# Mutating an antibody Fv against a Bacteroidota thioesterase domain

The target was a thioesterase domain-containing protein from Bacteroidota, possibly one domain of a longer chain.

Target sequence: MKNHFKKLEEMYLKANINSIVFDSSTILIKEGEAKISLNVSEKYFHALGAIHGCVYFKLLDDAAYFSVSSIVKDYFILTTSFQINILKPVKRGQIHAIGKVKFSSKNLFTAQSSLFNEQGVEVAFGTGNFVLSKSELTKNIGY

Starting Fv: VH: QVQLQQPGAEVVKPGASVRLSCKASGYISKYHDMNWVKQRPGQGLEWIGNIIPKYGTINHNEKFKSKATLTADTSSSTAYMQLSSLTSDDSAVYYCARGVGLINYFGYWGQGTTLTVSS VL: DVQMTQSPASLSVSVGETVTITCRASENILKNVAWYQQKQGKSPQLLVYAMNRLAAGVPSRFSGSGSGTQYSLKINSLQSEDFGSYYCQHVSADSVTFGSGTKLEIK

Co-folded model of the target and the binder:
Amino acid sequence: MKNHFKKLEEMYLKANINSIVFDSSTILIKEGEAKISLNVSEKYFHALGAIHGCVYFKLLDDAAYFSVSSIVKDYFILTTSFQINILKPVKRGQIHAIGKVKFSSKNLFTAQSSLFNEQGVEVAFGTGNFVLSKSELTKNIGY
Amino acid sequence: QVQLQQPGAEVVKPGASVRLSCKASGYISKYHDMNWVKQRPGQGLEWIGNIIPKYGTINHNEKFKSKATLTADTSSSTAYMQLSSLTSDDSAVYYCARGVGLINYFGYWGQGTTLTVSS
Amino acid sequence: DVQMTQSPASLSVSVGETVTITCRASENILKNVAWYQQKQGKSPQLLVYAMNRLAAGVPSRFSGSGSGTQYSLKINSLQSEDFGSYYCQHVSADSVTFGSGTKLEIK
Repeated sequence: MKNHFKKLEEMYLKANINSIVFDSSTILIKEGEAKISLNVSEKYFHALGAIHGCVYFKLLDDAAYFSVSSIVKDYFILTTSFQINILKPVKRGQIHAIGKVKFSSKNLFTAQSSLFNEQGVEVAFGTGNFVLSKSELTKNIGY
Repeated sequence: QVQLQQPGAEVVKPGASVRLSCKASGYISKYHDMNWVKQRPGQGLEWIGNIIPKYGTINHNEKFKSKATLTADTSSSTAYMQLSSLTSDDSAVYYCARGVGLINYFGYWGQGTTLTVSS
Repeated sequence: DVQMTQSPASLSVSVGETVTITCRASENILKNVAWYQQKQGKSPQLLVYAMNRLAAGVPSRFSGSGSGTQYSLKINSLQSEDFGSYYCQHVSADSVTFGSGTKLEIK
């Protein structure tokens, strides 16, 4: 199991969106749980000078996704739906997401996630649904 | 302003048990781990373990799994570590520590409790 | 379990010099590294985390670098207040490991 978690962490960090766009990302995975951090940067801002809604979704979806992926061996999973509630703006500091599996079956999974600012205040949360895919976890995708 | 308050000193006899406390003040989320770290005189830092109050989850350094029992009281914002079957090897400073975020990069430290196990 | 081998164990240097302290991990730790300073009789203080991010209030003369299994803390233009002990740390989802420490003595 620990080898699977480290391989998932490597896959996450090597993916272009994380290595190039969200390049301050960190990830820690254990069974049924993922924690992700990101440094707030002005490159993520909307016109009023706070992180864009897509940044909230990205972190919440990733944390929920990898909490499910931690319990799914051999196959890539796919997000099919994700509901998000944005509670507070974020303008600086480091933000942290935690995702946890809530339901699993053979092909269908549900996970929840929360996003916190540097002061430990919850700034967003969400619930996602995921499905098993036929795409295998292999070294050529960074696993 | 997160602050972690610990008693300064405890003196106990070999074979006894002791419960060390760490009271948190300022903004505290039940999602943040509370960690315990041991430092013997003139020696380095050893992580003992942590507790996540929201989930009741405990992680231990295997070295301390039978020595230390971790609990938390969310109503008083206090974490506890009980050390059992005390020997002179348990004489050390014990810190509580919390991460700057959800990952255990310890930005907040208590002042430490100096435990002396003396016959 | 990840083991952190820290070197040197001690170092004696003059104010104004540049110091590098290293930690080697027993396996790839994916930049999940922090560095701490501890003054005699005080609690440790976080200097650098997530490999290269300075903690709040830490002077820019401190910097972290590394990848894979090897990581370093650099102190440029050493100041008299920089003496003390330094520790690296690895963090994972369920554990924390400290290096054995480096005692930095100012001549």

The site on the target spanned a helix carrying K6, E9 and E10, strands carrying T26–K30, K35–N39, Q94–I98 and F116, and loops around S24 and G120. HC and LC mark the antibody's heavy and light chains, each numbered sequentially, and unmarked residues belong to the target. All structures and changes in binding came from computation, not experiment.

## The CDR loops along the strands and helix

The first candidate, LC N32H in CDR-L1, ranked worse than the start. The asparagine had only grazed T26, I27 and L28, whereas the histidine leaned on L28 and hydrogen-bonded to the I27 backbone. Losses elsewhere may have outweighed this, including hydrogen bonds from HC Y27 to G120 and from LC R53 to N39.

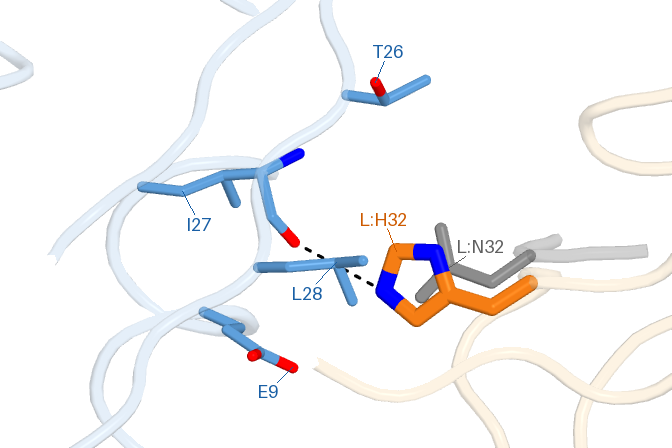
LC N32H near E9, T26, I27 and L28, with the old side chain gray, the new one orange and target residues blue. Throughout, dashed lines are the polar contacts of just the one model drawn; a bond that most other predictions lack is treated as absent in the text.

HC Y27H in CDR-H1 with HC I103K in CDR-H3 scored far below the start. The tyrosine had lain along Q119–V121, bonding to the G120 backbone, and the isoleucine had rested on L28. The candidate could not be placed reliably. A charge beside L28 might have been costly, as might the smaller ring at the loop.

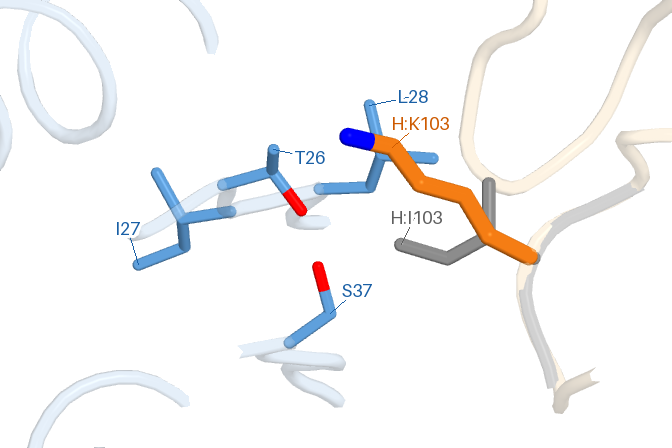
HC I103K, overlaid on the earlier design's pose, near T26, I27, L28 and S37.

LC L30P in CDR-L1 with LC R53M in CDR-L2 was predicted to weaken binding. The leucine had covered K6, E9, E10 and L13 on the helix, while proline reached only E9 and E10. Methionine lay against S24 and gave up the arginine's hydrogen bond to N39, though LC Y49 formed one instead. Reduced helix coverage was one possible cause.

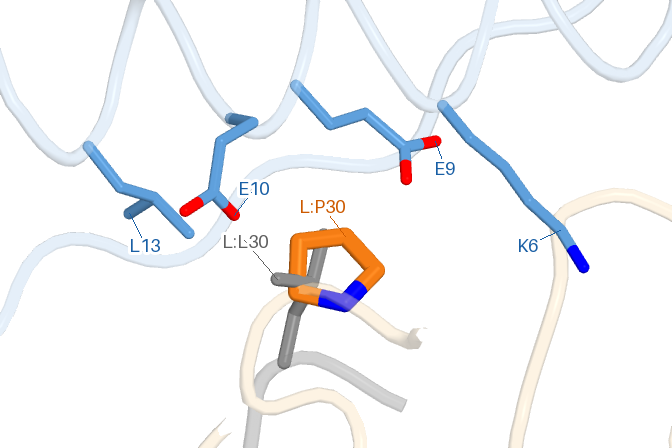
LC L30P near K6, E9, E10 and L13.

With HC I103L and LC E27Q in CDR-L1, predicted affinity fell sharply. The isoleucine had touched L28 and the glutamate had formed a salt bridge with K6, which neutral glutamine cannot do. The new binding geometry was too uncertain to show which mutation mattered.

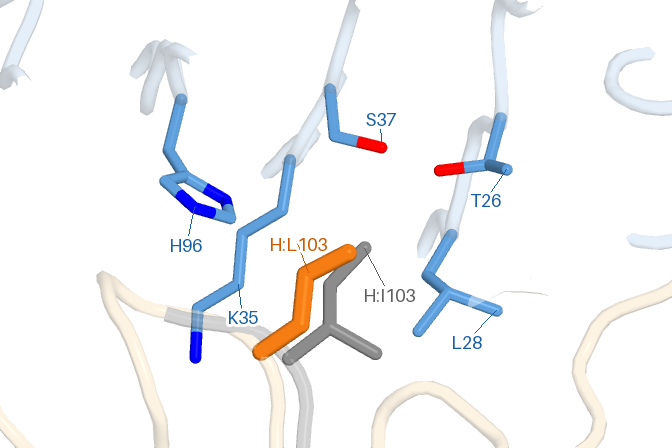
HC I103L near T26, L28, K35, S37 and H96.

HC Y55D in CDR-H2 with HC L102E in CDR-H3 ranked far worse. Aspartate had no lasting contact where tyrosine had met K100. Glutamate kept the leucine's backbone hydrogen bond to K35 and its contacts with H96 and I98, but lost the packing against K35 and F116. HC Y27 also let go of Q119 and G120. A carboxylate probably suited this largely nonpolar patch poorly.

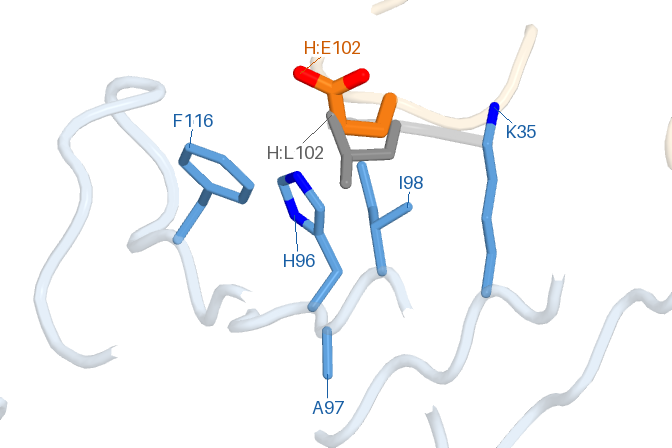
HC L102E near K35, H96, A97, I98 and F116.

## The framework edge and the CDR1 loops

The framework mutation LC Y49I left predicted binding about level. Both side chains only brushed Q94, and gains at I98 and L28 came with losses at Q119, V121 and K100. The start remained the best design so far.

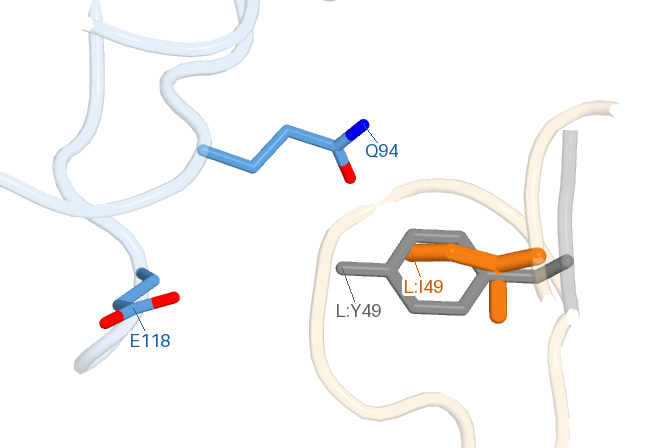
LC Y49I near Q94 and E118.

HC H32S in CDR-H1 with LC N28Q in CDR-L1 was predicted to diminish binding greatly. The histidine had just reached G120, and serine had no stable contact. Glutamine preserved the asparagine's backbone hydrogen bond to K6, while HC Y31 replaced HC Y55 against K100. These modest changes did not explain so large a drop.

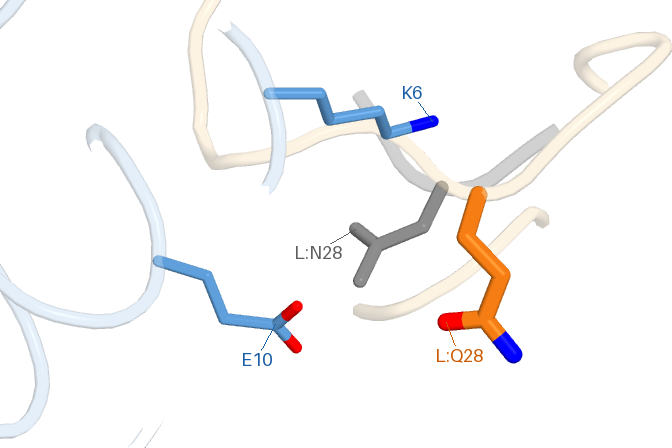
LC N28Q near K6 and E10.

HC Y31F in CDR-H1 with LC L30T scored below the start. Phenylalanine met F116 as tyrosine had. Threonine kept the leucine's contacts with K6, E9 and E10 and added a hydrogen bond to E9 but, like proline, missed L13. Hydrogen bonds to G120 and N39 also disappeared, so the cause was uncertain.

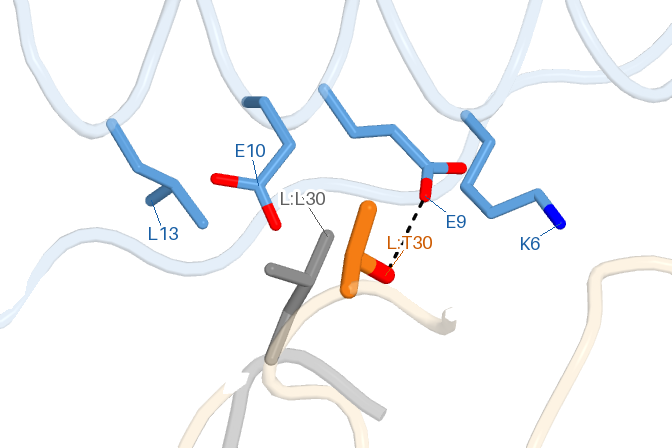
LC L30T near K6, E9, E10 and L13.

## The heavy chain across the strands and the G120 loop

HC H32F ranked better and became the best design so far. Where histidine had skimmed G120, phenylalanine settled against both G120 and F116. HC S29 gained a hydrogen bond to the G120 backbone, although HC L102 lost its packing against K35 and F116. The nonpolar ring probably fitted well between the target's aromatic side chain and its exposed glycine backbone.

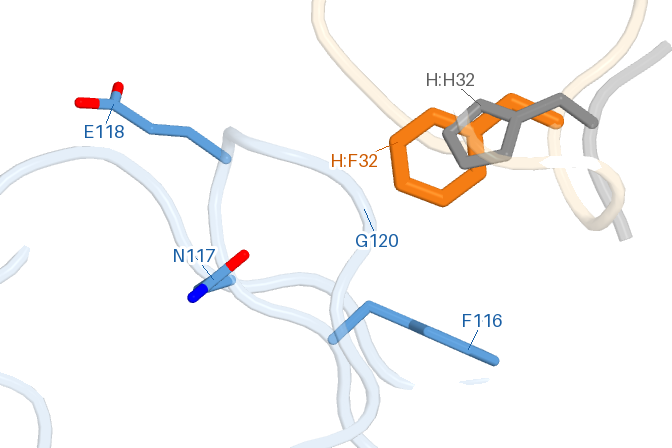
HC H32F near F116, N117, E118 and G120.

Adding HC I103F was predicted to boost binding, and the mutation was kept. Isoleucine had contacted L28 alone, while phenylalanine spread over T26, I27, L28, K35, I36 and S37. A broad, flat ring seemed to cover these strands in a way that a smaller aliphatic side chain could not.

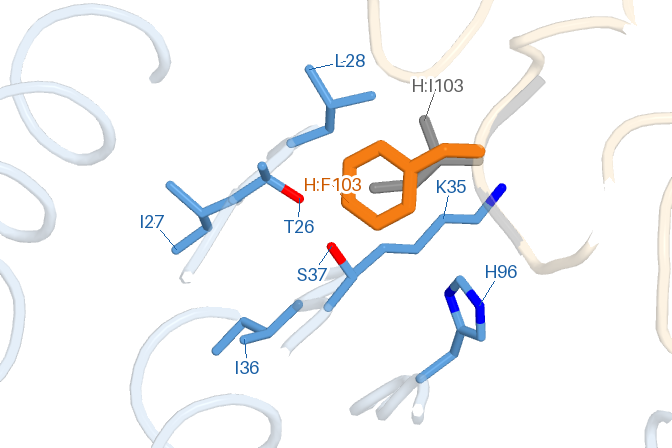
HC I103F near T26, I27, L28, K35, I36, S37 and H96.

Predicted affinity rose with HC I28V in CDR-H1 and HC V100L in CDR-H3, and both were carried forward. The isoleucine had made no persistent contact, but valine sat against G120 and formed a backbone-to-backbone hydrogen bond with Q119. HC 100 stayed peripheral, near H96 and now Q94 instead of E118. Closer pairing with the loop was a plausible reason, though neither mutation was tried alone.

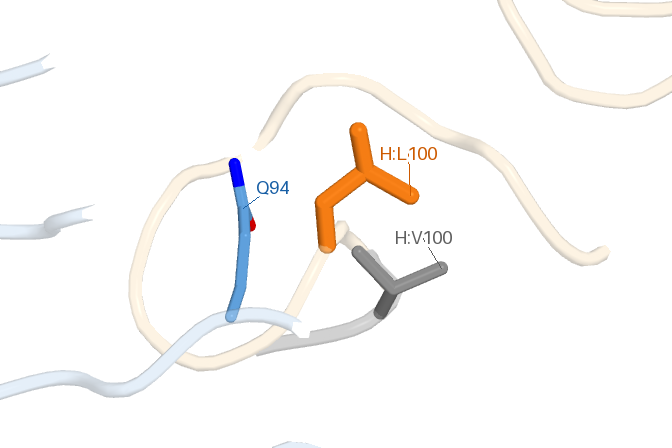
HC V100L near Q94.

HC Y55F with HC G101S in CDR-H3 scored far below the best design so far. HC 55 remained marginal near K100, now also skirting I98. Serine pressed against H96, which glycine had hardly reached, and HC F32 lost F116. The added side chain may have crowded the loop or restricted its backbone.

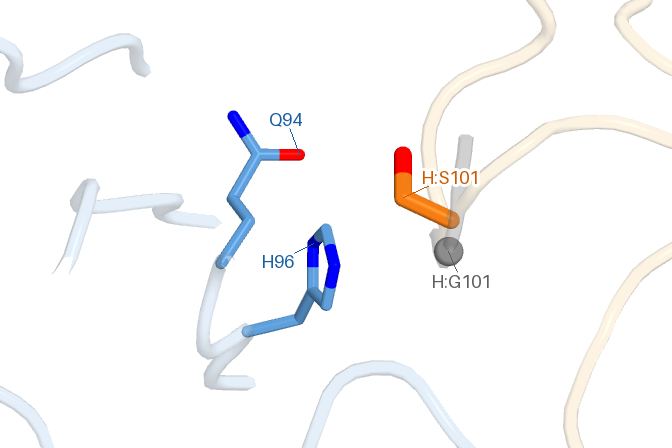
HC G101S near Q94 and H96.

## Position 32 on each chain

HC F32Y with LC N32G was predicted to weaken binding severely. The phenylalanine had rested on F116 and G120, and the asparagine had lightly touched E9 and L28. No dependable arrangement emerged for the complex, leaving open whether the added hydroxyl, the removed side chain or both were responsible.

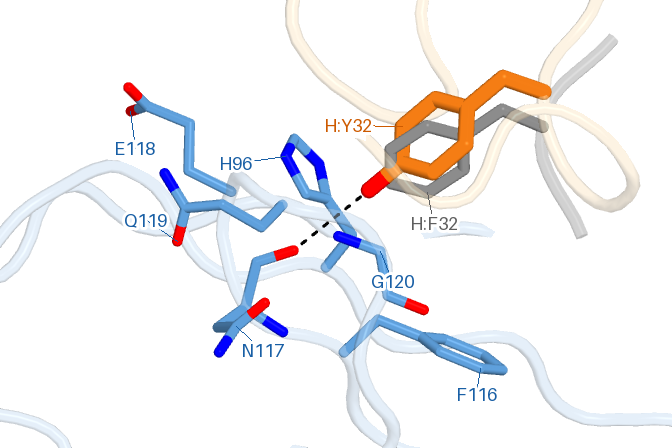
HC F32Y near H96, F116, N117, E118, Q119 and G120.

LC N32H with LC V91I in CDR-L3 ranked above the best design so far, and both were kept. Histidine hydrogen-bonded to E9 and lay against L28, both of which asparagine had only grazed. Isoleucine also closed onto L28, where valine had made scant contact. LC L30 regained E9, lost with the HC I28V and V100L pair, and LC D94 met K30. LC N32H alone had ranked worse in the starting design, where it bonded to I27, so its value may have depended on LC I91 or the altered heavy chain.

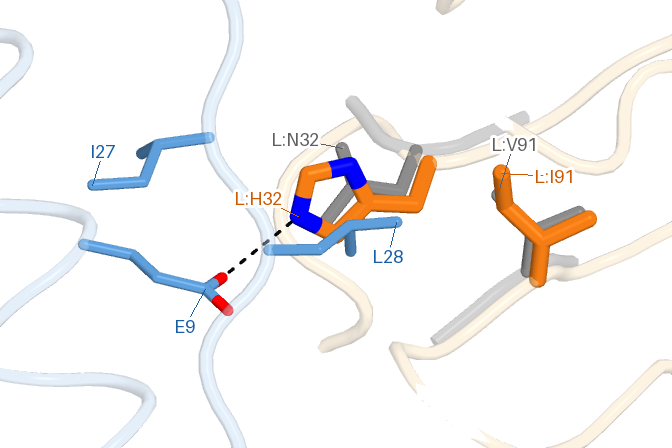
LC N32H and LC V91I near E9, I27 and L28.

## What the target wants

The best design overall carried HC I28V, H32F, V100L and I103F with LC N32H and V91I. It ranked far better than the start, and its interface was modelled with confidence.

Final Fv: VH: QVQLQQPGAEVVKPGASVRLSCKASGYVSKYFDMNWVKQRPGQGLEWIGNIIPKYGTINHNEKFKSKATLTADTSSSTAYMQLSSLTSDDSAVYYCARGLGLFNYFGYWGQGTTLTVSS VL: DVQMTQSPASLSVSVGETVTITCRASENILKHVAWYQQKQGKSPQLLVYAMNRLAAGVPSRFSGSGSGTQYSLKINSLQSEDFGSYYCQHISADSVTFGSGTKLEIK

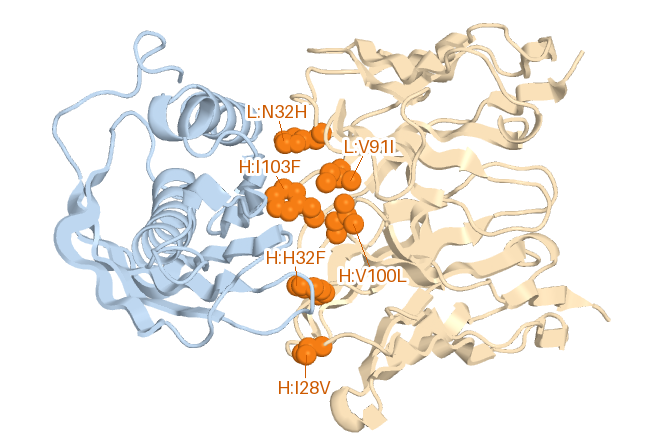
The whole final complex, with the target pale blue, the binder pale orange and side chains that differ from the start as orange spheres.

The predictions favored phenylalanine at HC 32, against F116 and G120, and at HC 103, across T26–L28 and K35–S37. These were the gains traceable to single mutations. They also favored nonpolar packing around L28, joined by LC I91 and by LC H32 with its hydrogen bond to E9, and backbone pairing between HC V28 and Q119.

Positions apparently worth preserving were aromatic HC Y27 and Y31 at Q119 and F116, hydrophobic HC L102 over H96 and I98, acidic LC E27 opposite K6, and LC L30 along the helix.

The predictions disfavored candidates with charge at HC 102 or 103, leucine at HC 103, serine at HC 101, serine or tyrosine at HC 32, glycine at LC 32, or a shorter side chain at LC 30. Each of these came with a second mutation, so they are cautions rather than isolated effects.